Client: How does a nanobody grip a site where greasy methionine, phenylalanine and leucine side chains lie among charged ones, across both helices and loops? My target is a C_GCAxxG_C_C family protein from Myxococcota, possibly a single domain of it.

Target sequence: MAESSERALTPDEAAYVAAAREKAFVLYEGAKTPHRSCGIALAETFGVPTPAYQALRRGGITGKGSCGAIRAGEQVLGELLGDPSPTGGVTQGLRDAVSWYQQAWHARMFAGQDKPDVVCDSLVRPHGDFMGPARKAFCTNLAADVAALTAEALCRFATVRPEITRLELG

Starting nanobody: DVQLVESGGGVVQPGGSLRLSCVASGYDFHTITMGWYRQAPGKEREKVAHIGMYGGADYADSAKGRFTISRDESKNTVYLQMNSLRPEDTAAYYCRAYDHYISEYYWGQGTLVTVSS

Consultant: It has to cover nonpolar surface while giving buried polar groups a partner. All structures and outcomes here are computed, and none of these nanobodies has been made or measured. Numbering is sequential along each chain, not an antibody scheme.

Client: Trial 1 is I51R+G52N, in CDR2. Binder I51 grazes target A111, and G52 grazes target M109, F110 and A111. What happens?

Consultant: The pair is predicted to weaken binding greatly, and no reliable bound structure emerges. A new charge or a side chain in place of glycine may disturb the loop, but their effects cannot be separated.

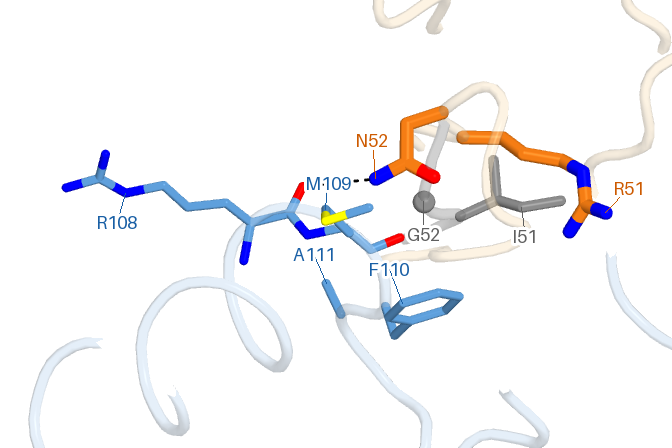
I51R+G52N near target R108, M109, F110 and A111, with old side chains gray, new ones orange and target residues blue. The close-ups each come from a single predicted structure, whose polar contacts are dashed; the text counts only contacts that most of the models share.

Client: Trial 2 is Y54L. This CDR2 tyrosine lies against target M109, F110, F138, N141, L142 and D145. It hydrogen-bonds to D145 and the backbones of N141 and L142, and pairs backbone to backbone with M109.

Consultant: Predicted binding is sharply reduced, with no dependable placement of the binder. Leucine is hydrophobic but lacks the ring and hydroxyl, which suggests that this pocket needs more than grease.

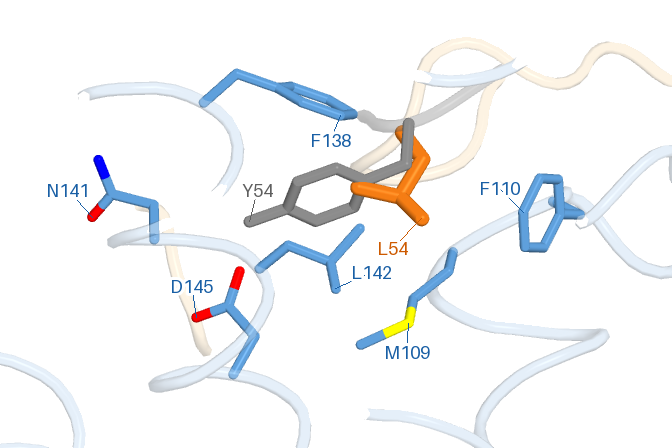
Y54L among target M109, F110, F138, N141, L142 and D145.

Client: Trial 3, G52L+Y54E, changes that tyrosine along with the glycine beside target M109 to A111. How does it fare?

Consultant: It underperforms badly in silico, and its contacts cannot be assigned. Glutamate would bring negative charge near target D145, while leucine may crowd the neighboring target loop.

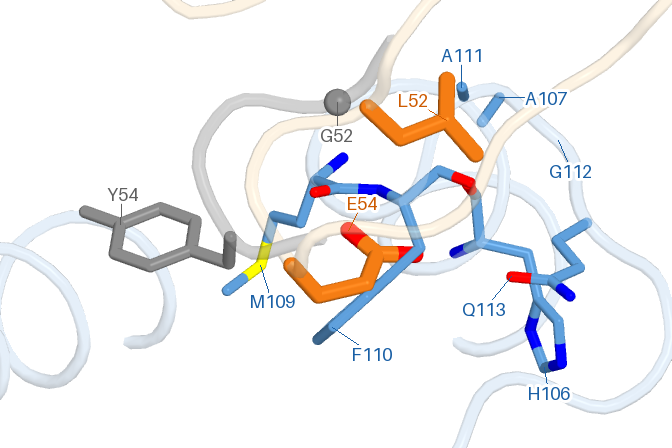
G52L+Y54E laid onto the earlier pose, near target H106, A107 and M109 to Q113.

Client: Trial 4 is Y54W+A57L, replacing the pocket tyrosine and a CDR2 alanine that brushes target A111 and Q113.

Consultant: Predicted binding is greatly reduced, without a convincing complex. Tryptophan stays aromatic but may be the wrong shape, although the leucine could also contribute.

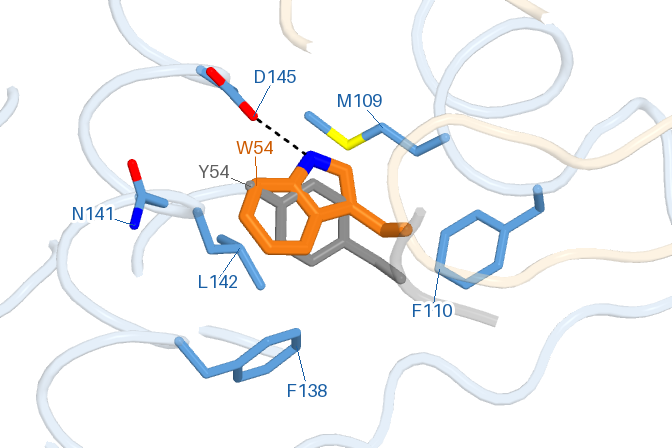
Y54W among target M109, F110, F138, N141, L142 and D145.

Client: Trial 5 is H30R+Y54Q. Besides the tyrosine, it replaces a CDR1 histidine that touches target R21, N141 and D145 and hydrogen-bonds to N141.

Consultant: This is predicted to weaken binding severely, leaving no trustworthy pose. Glutamine offers hydrogen bonds without an aromatic face, and arginine might be repelled by target R21. The starting nanobody remains the best design so far.

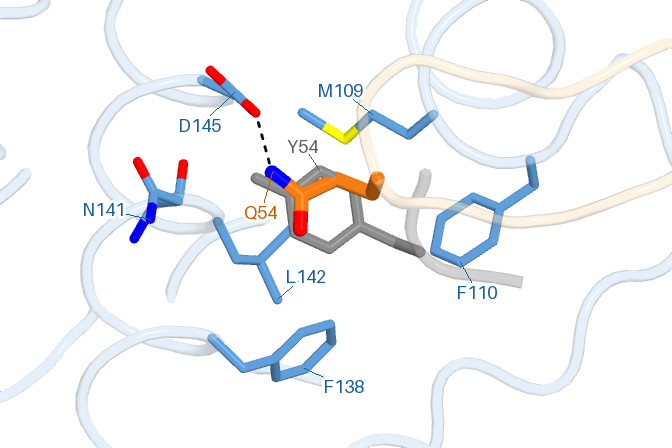
Y54Q among target M109, F110, F138, N141, L142 and D145.

Client: Trial 6 is I102Y+S103K, in CDR3, where neither original residue keeps a steady contact with the target.

Consultant: Predicted binding is improved, and both mutations are carried forward. Binder K103 hydrogen-bonds to the backbone of target E6 and rests against E6, R7 and A8, while binder Y102 skims target A8, L9 and A14. Binder H30 loses its hydrogen bond to target N141. The added grip near the target's N-terminus plausibly outweighs that loss, though neither mutation is isolated.

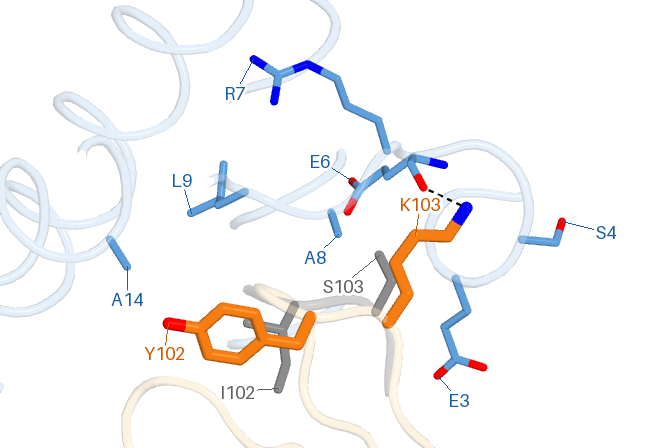
I102Y+S103K near target E6 to L9 and A14, with the old binder laid onto the new pose.

Client: Trial 7 adds Y54Q+A57G to that design, changing the pocket tyrosine and the alanine near target A111 and Q113.

Consultant: It underperforms the best design so far by a wide margin in silico, with no reliable docking. Losing the ring is a likely cause, and glycine may also loosen CDR2.

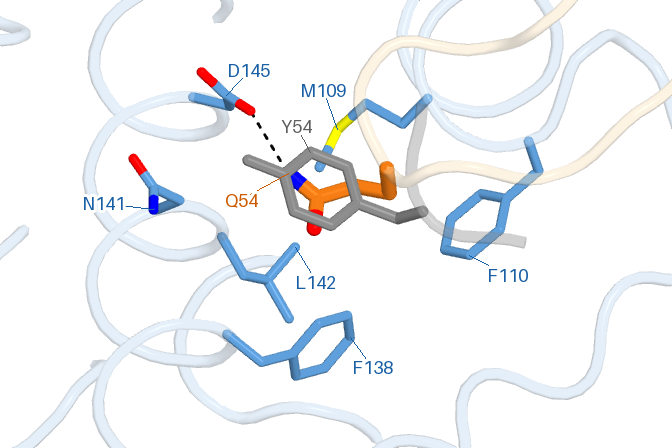
Y54Q beside target M109, F110, F138, N141, L142 and D145.

Client: Trial 8 is I51V+K103G. Binder I51 lightly touches target A111, and K103 lies along target E6 to A8.

Consultant: Predicted binding is reduced. V51 keeps the light contact, but G103 loses the hydrogen bond and only brushes target A8. That points toward the lysine mattering, without clearing the valine.

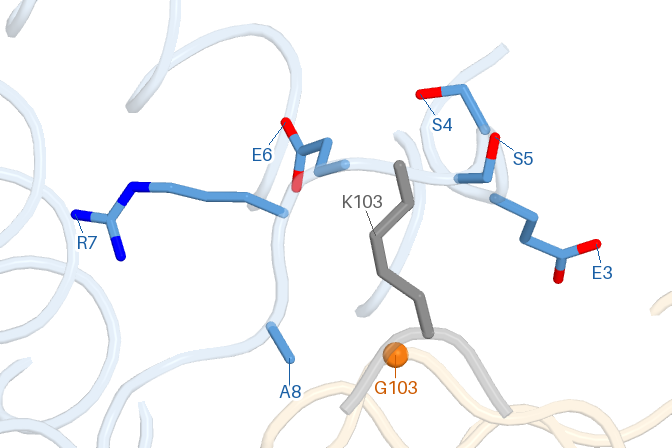
K103G beside target E3 to A8.

Client: What about trial 9, G52D+Y102K? Binder G52 now skims target R108 to A111, and Y102 skims target A8, L9 and A14.

Consultant: It is predicted to weaken binding greatly, and the bound arrangement is uncertain. Asparagine, leucine and aspartate at binder position 52 all accompany large losses, so there may be room only for glycine. Each comes with another mutation, however.

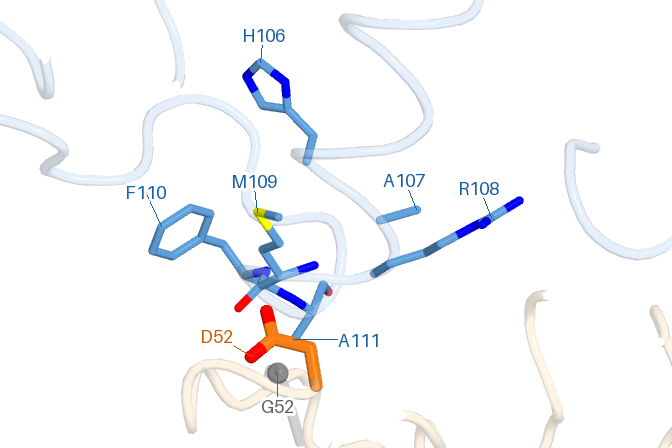
G52D laid onto the earlier pose, beside target H106 to A111.

Client: Trial 10 is Y54Q+Y101I. Alongside the pocket tyrosine, it changes CDR3's Y101, which contacts target L9, V17 and E152 and pairs with L9's backbone.

Consultant: Predicted binding is much reduced. Binder Q54 keeps the hydrogen bonds to target M109 and D145, but loses those to N141 and L142 and the packing against F138. Binder I101 holds target L9 and trades V17 and E152 for A14. Binder M53 and G55 also lose backbone bonds to target M109. Glutamine seems to reproduce only part of tyrosine's fit, though isoleucine may share the blame.

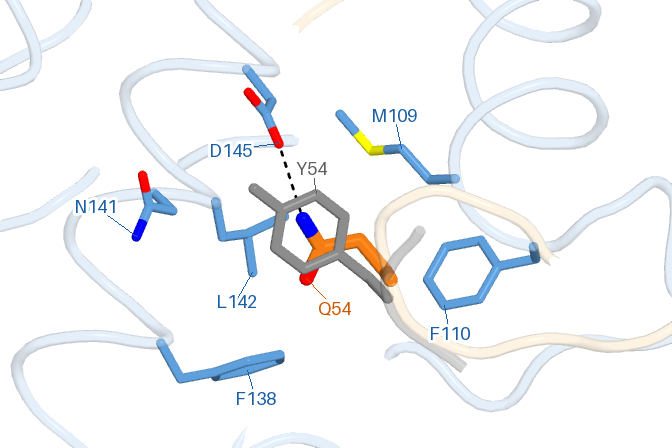
Y54Q with target M109, F110, F138, N141, L142 and D145.

Client: Trial 11 is H30W. In the best design so far, this CDR1 histidine rests against target R21.

Consultant: It is predicted to strengthen binding greatly and is carried forward. The pose shifts, and W30 settles against target F138 and N141. Binder F29 takes up target R21, and binder T31 meets target R108 and D145. Binder T33 leaves target R108, and binder M53 loses its backbone bonds to target R108 and M109. The broad indole probably helps by covering target F138, though the gain may also reflect the overall rearrangement.

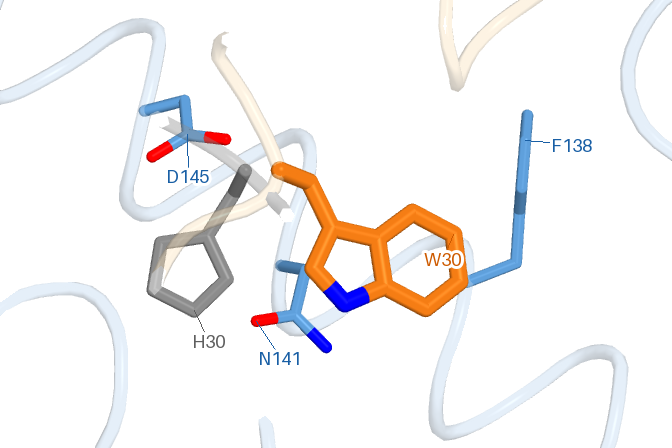
H30W near target F138, N141 and D145, with the old binder laid onto the new pose.

Client: Trial 12 is F29N+G55P. Binder F29 lies on target R21, and CDR2's G55 grazes target M109, F110 and A111.

Consultant: The pair underperforms heavily in silico. N29 has no lasting contact, while P55 meets target L123 and F138 and makes a backbone hydrogen bond to Q113. Binder Y54 loses packing against target N141, and binder A57 and E73 lose hydrogen bonds to target Q113 and H127, respectively. Proline may reshape CDR2, and removing the phenyl ring may cost too.

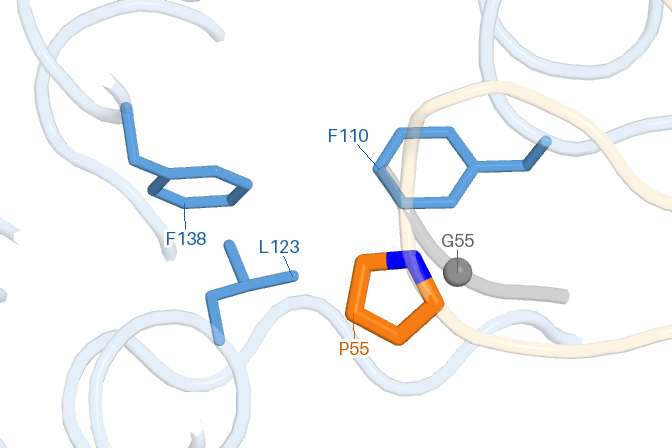
G55P near target F110, L123 and F138.

Client: Trial 13 is T31I, at the CDR1 threonine that touches target R108 and D145.

Consultant: Predicted binding is sharply reduced. Isoleucine keeps both contacts and adds target L149, but binder W30 moves from target F138 and N141 to V17, A18 and R21, and binder F29 leaves R21. A larger, nonpolar side chain may suit those charged neighbors poorly and displace CDR1's aromatic rings.

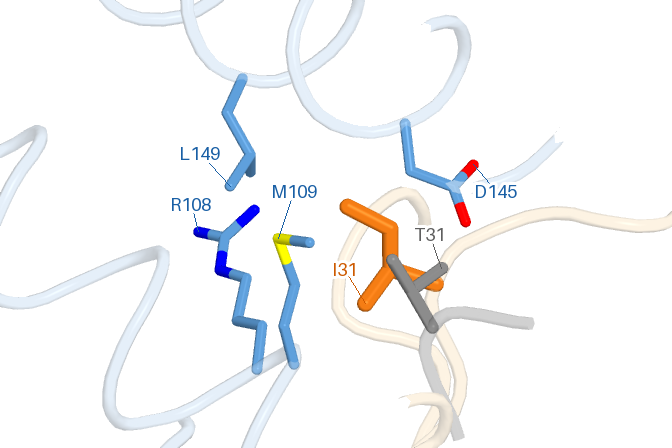
T31I near target R108, M109, D145 and L149.

Client: Trial 14 is Y54W+Y105N, changing the pocket tyrosine and a CDR3 tyrosine that leans on target E3.

Consultant: It is predicted to weaken binding greatly. W54 reaches target I70 and V146 and still bonds to M109 and D145, but loses F138 and the bonds to the N141 and L142 backbones. N105 has no steady partner. The pose shifts, with binder W30 and F29 changing contacts as in trial 13. Extra bulk in the pocket may unseat CDR1, although neither mutation is tried alone.

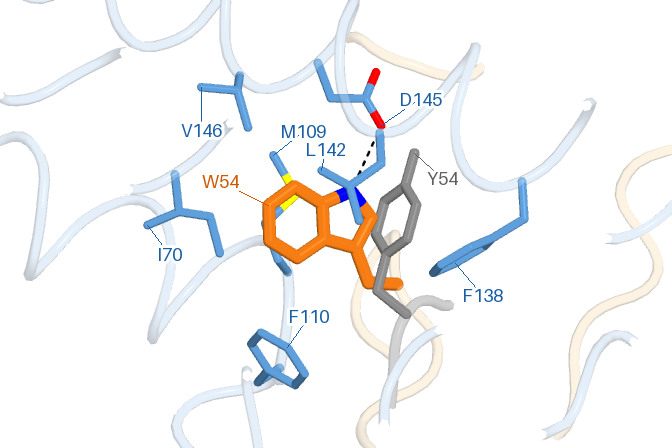
Y54W among target I70, M109, F110, F138, L142, D145 and V146.

Client: Trial 15 is F29W+H100F. Binder F29 contacts target R21, while CDR3's H100 touches target R108 and hydrogen-bonds to A107's backbone.

Consultant: It underperforms in silico. F100 keeps target R108 but lacks the ring nitrogens for that hydrogen bond, and W29 finds no stable contact. The pose shifts, binder W30 again moves toward target V17, A18 and R21, and binder T31 leaves target R108. Either the lost polar bond or the bulkier CDR1 could be responsible.

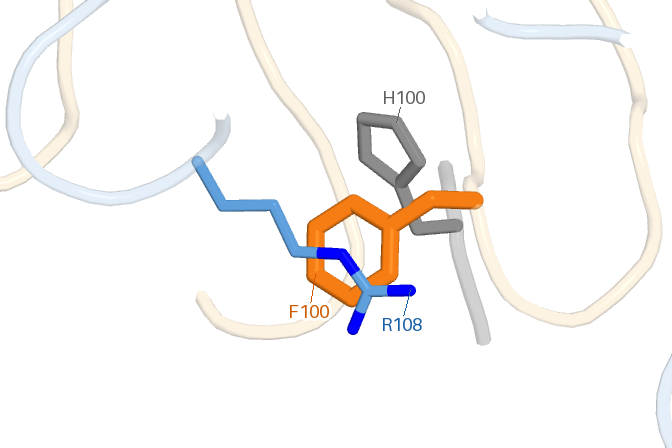
H100F beside target R108, with the old binder laid onto the new pose.

Client: Trial 16 is D28A, at a CDR1 aspartate with no consistent target contact.

Consultant: Predicted binding is greatly reduced. Alanine has no steady contact either, so direct contacts do not explain this. The pose shifts: binder W30 leaves target F138 and N141 for R21, which binder F29 vacates, while binder M53 and Y101 regain contacts with target M109 and L9, respectively. The aspartate may help set CDR1's shape.

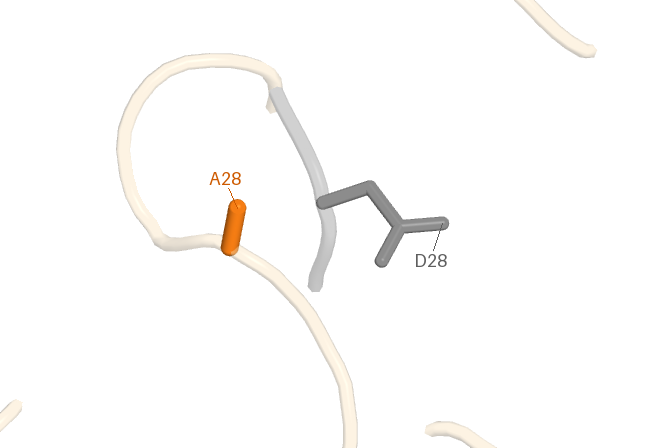
D28A with the old binder laid onto the new pose and no target residue near enough to draw.

Client: Trial 17 is G55I, at the CDR2 glycine that brushes target M109, F110 and A111.

Consultant: This is predicted to weaken binding severely, and no credible complex emerges. Together with the proline variant, it suggests that this turn needs glycine's small size or backbone freedom.

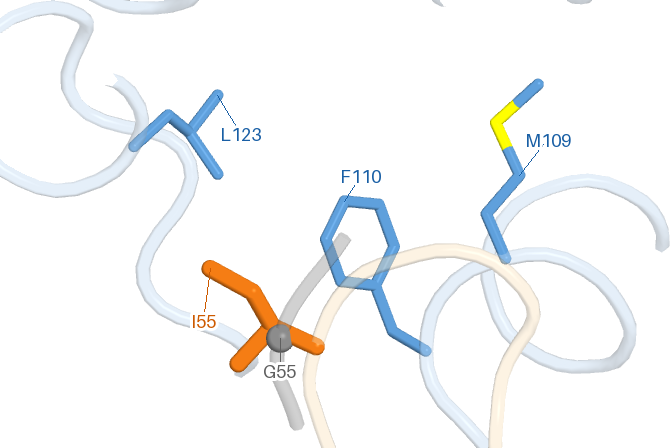
G55I near target M109, F110 and L123.

Client: Which design comes out best overall?

Consultant: H30W+I102Y+S103K, which far outperforms the start in silico, with a moderately confident predicted interface.

Its sequence is: DVQLVESGGGVVQPGGSLRLSCVASGYDFWTITMGWYRQAPGKEREKVAHIGMYGGADYADSAKGRFTISRDESKNTVYLQMNSLRPEDTAAYYCRAYDHYYKEYYWGQGTLVTVSS

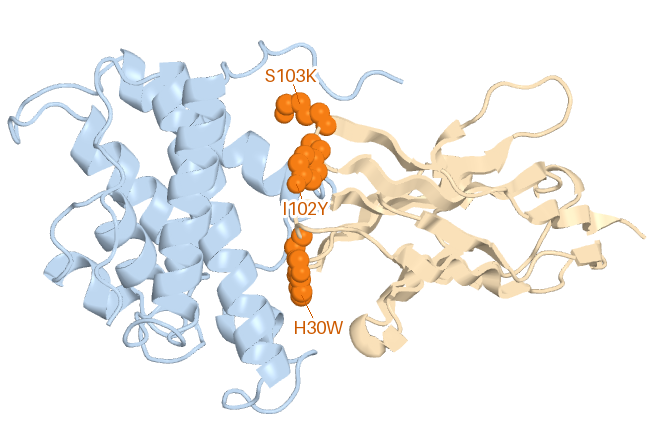
The whole final complex, with the target pale blue, the binder pale orange and the H30W+I102Y+S103K side chains as orange spheres.

Client: So what does this target want from a binder?

Consultant: The predictions favor tyrosine at binder position 54, combining a ring among target M109, F110, F138 and L142 with hydrogen bonds to D145 and the nearby backbone. In CDR1 they favor tryptophan at 30 against target F138 and N141, phenylalanine at 29 on target R21, and a small polar threonine at 31 beside target R108 and D145.

In CDR3 they lean toward a hydrogen-bonding histidine at 100 and the Y102 and K103 pair, although in the final pose that lysine sits near the like charge of target R108. Binder R96 forms a salt bridge with target E3, against which binder Y98 and Y105 also rest.

They argue against replacing binder Y54, adding side chains at G52 or G55, putting greasy bulk at 31, or assuming that D28 is dispensable because it makes no steady contact. New contacts alone are no guarantee: every variant seen to move binder W30 off target F138 and N141 has weaker predicted binding, whatever it gains elsewhere.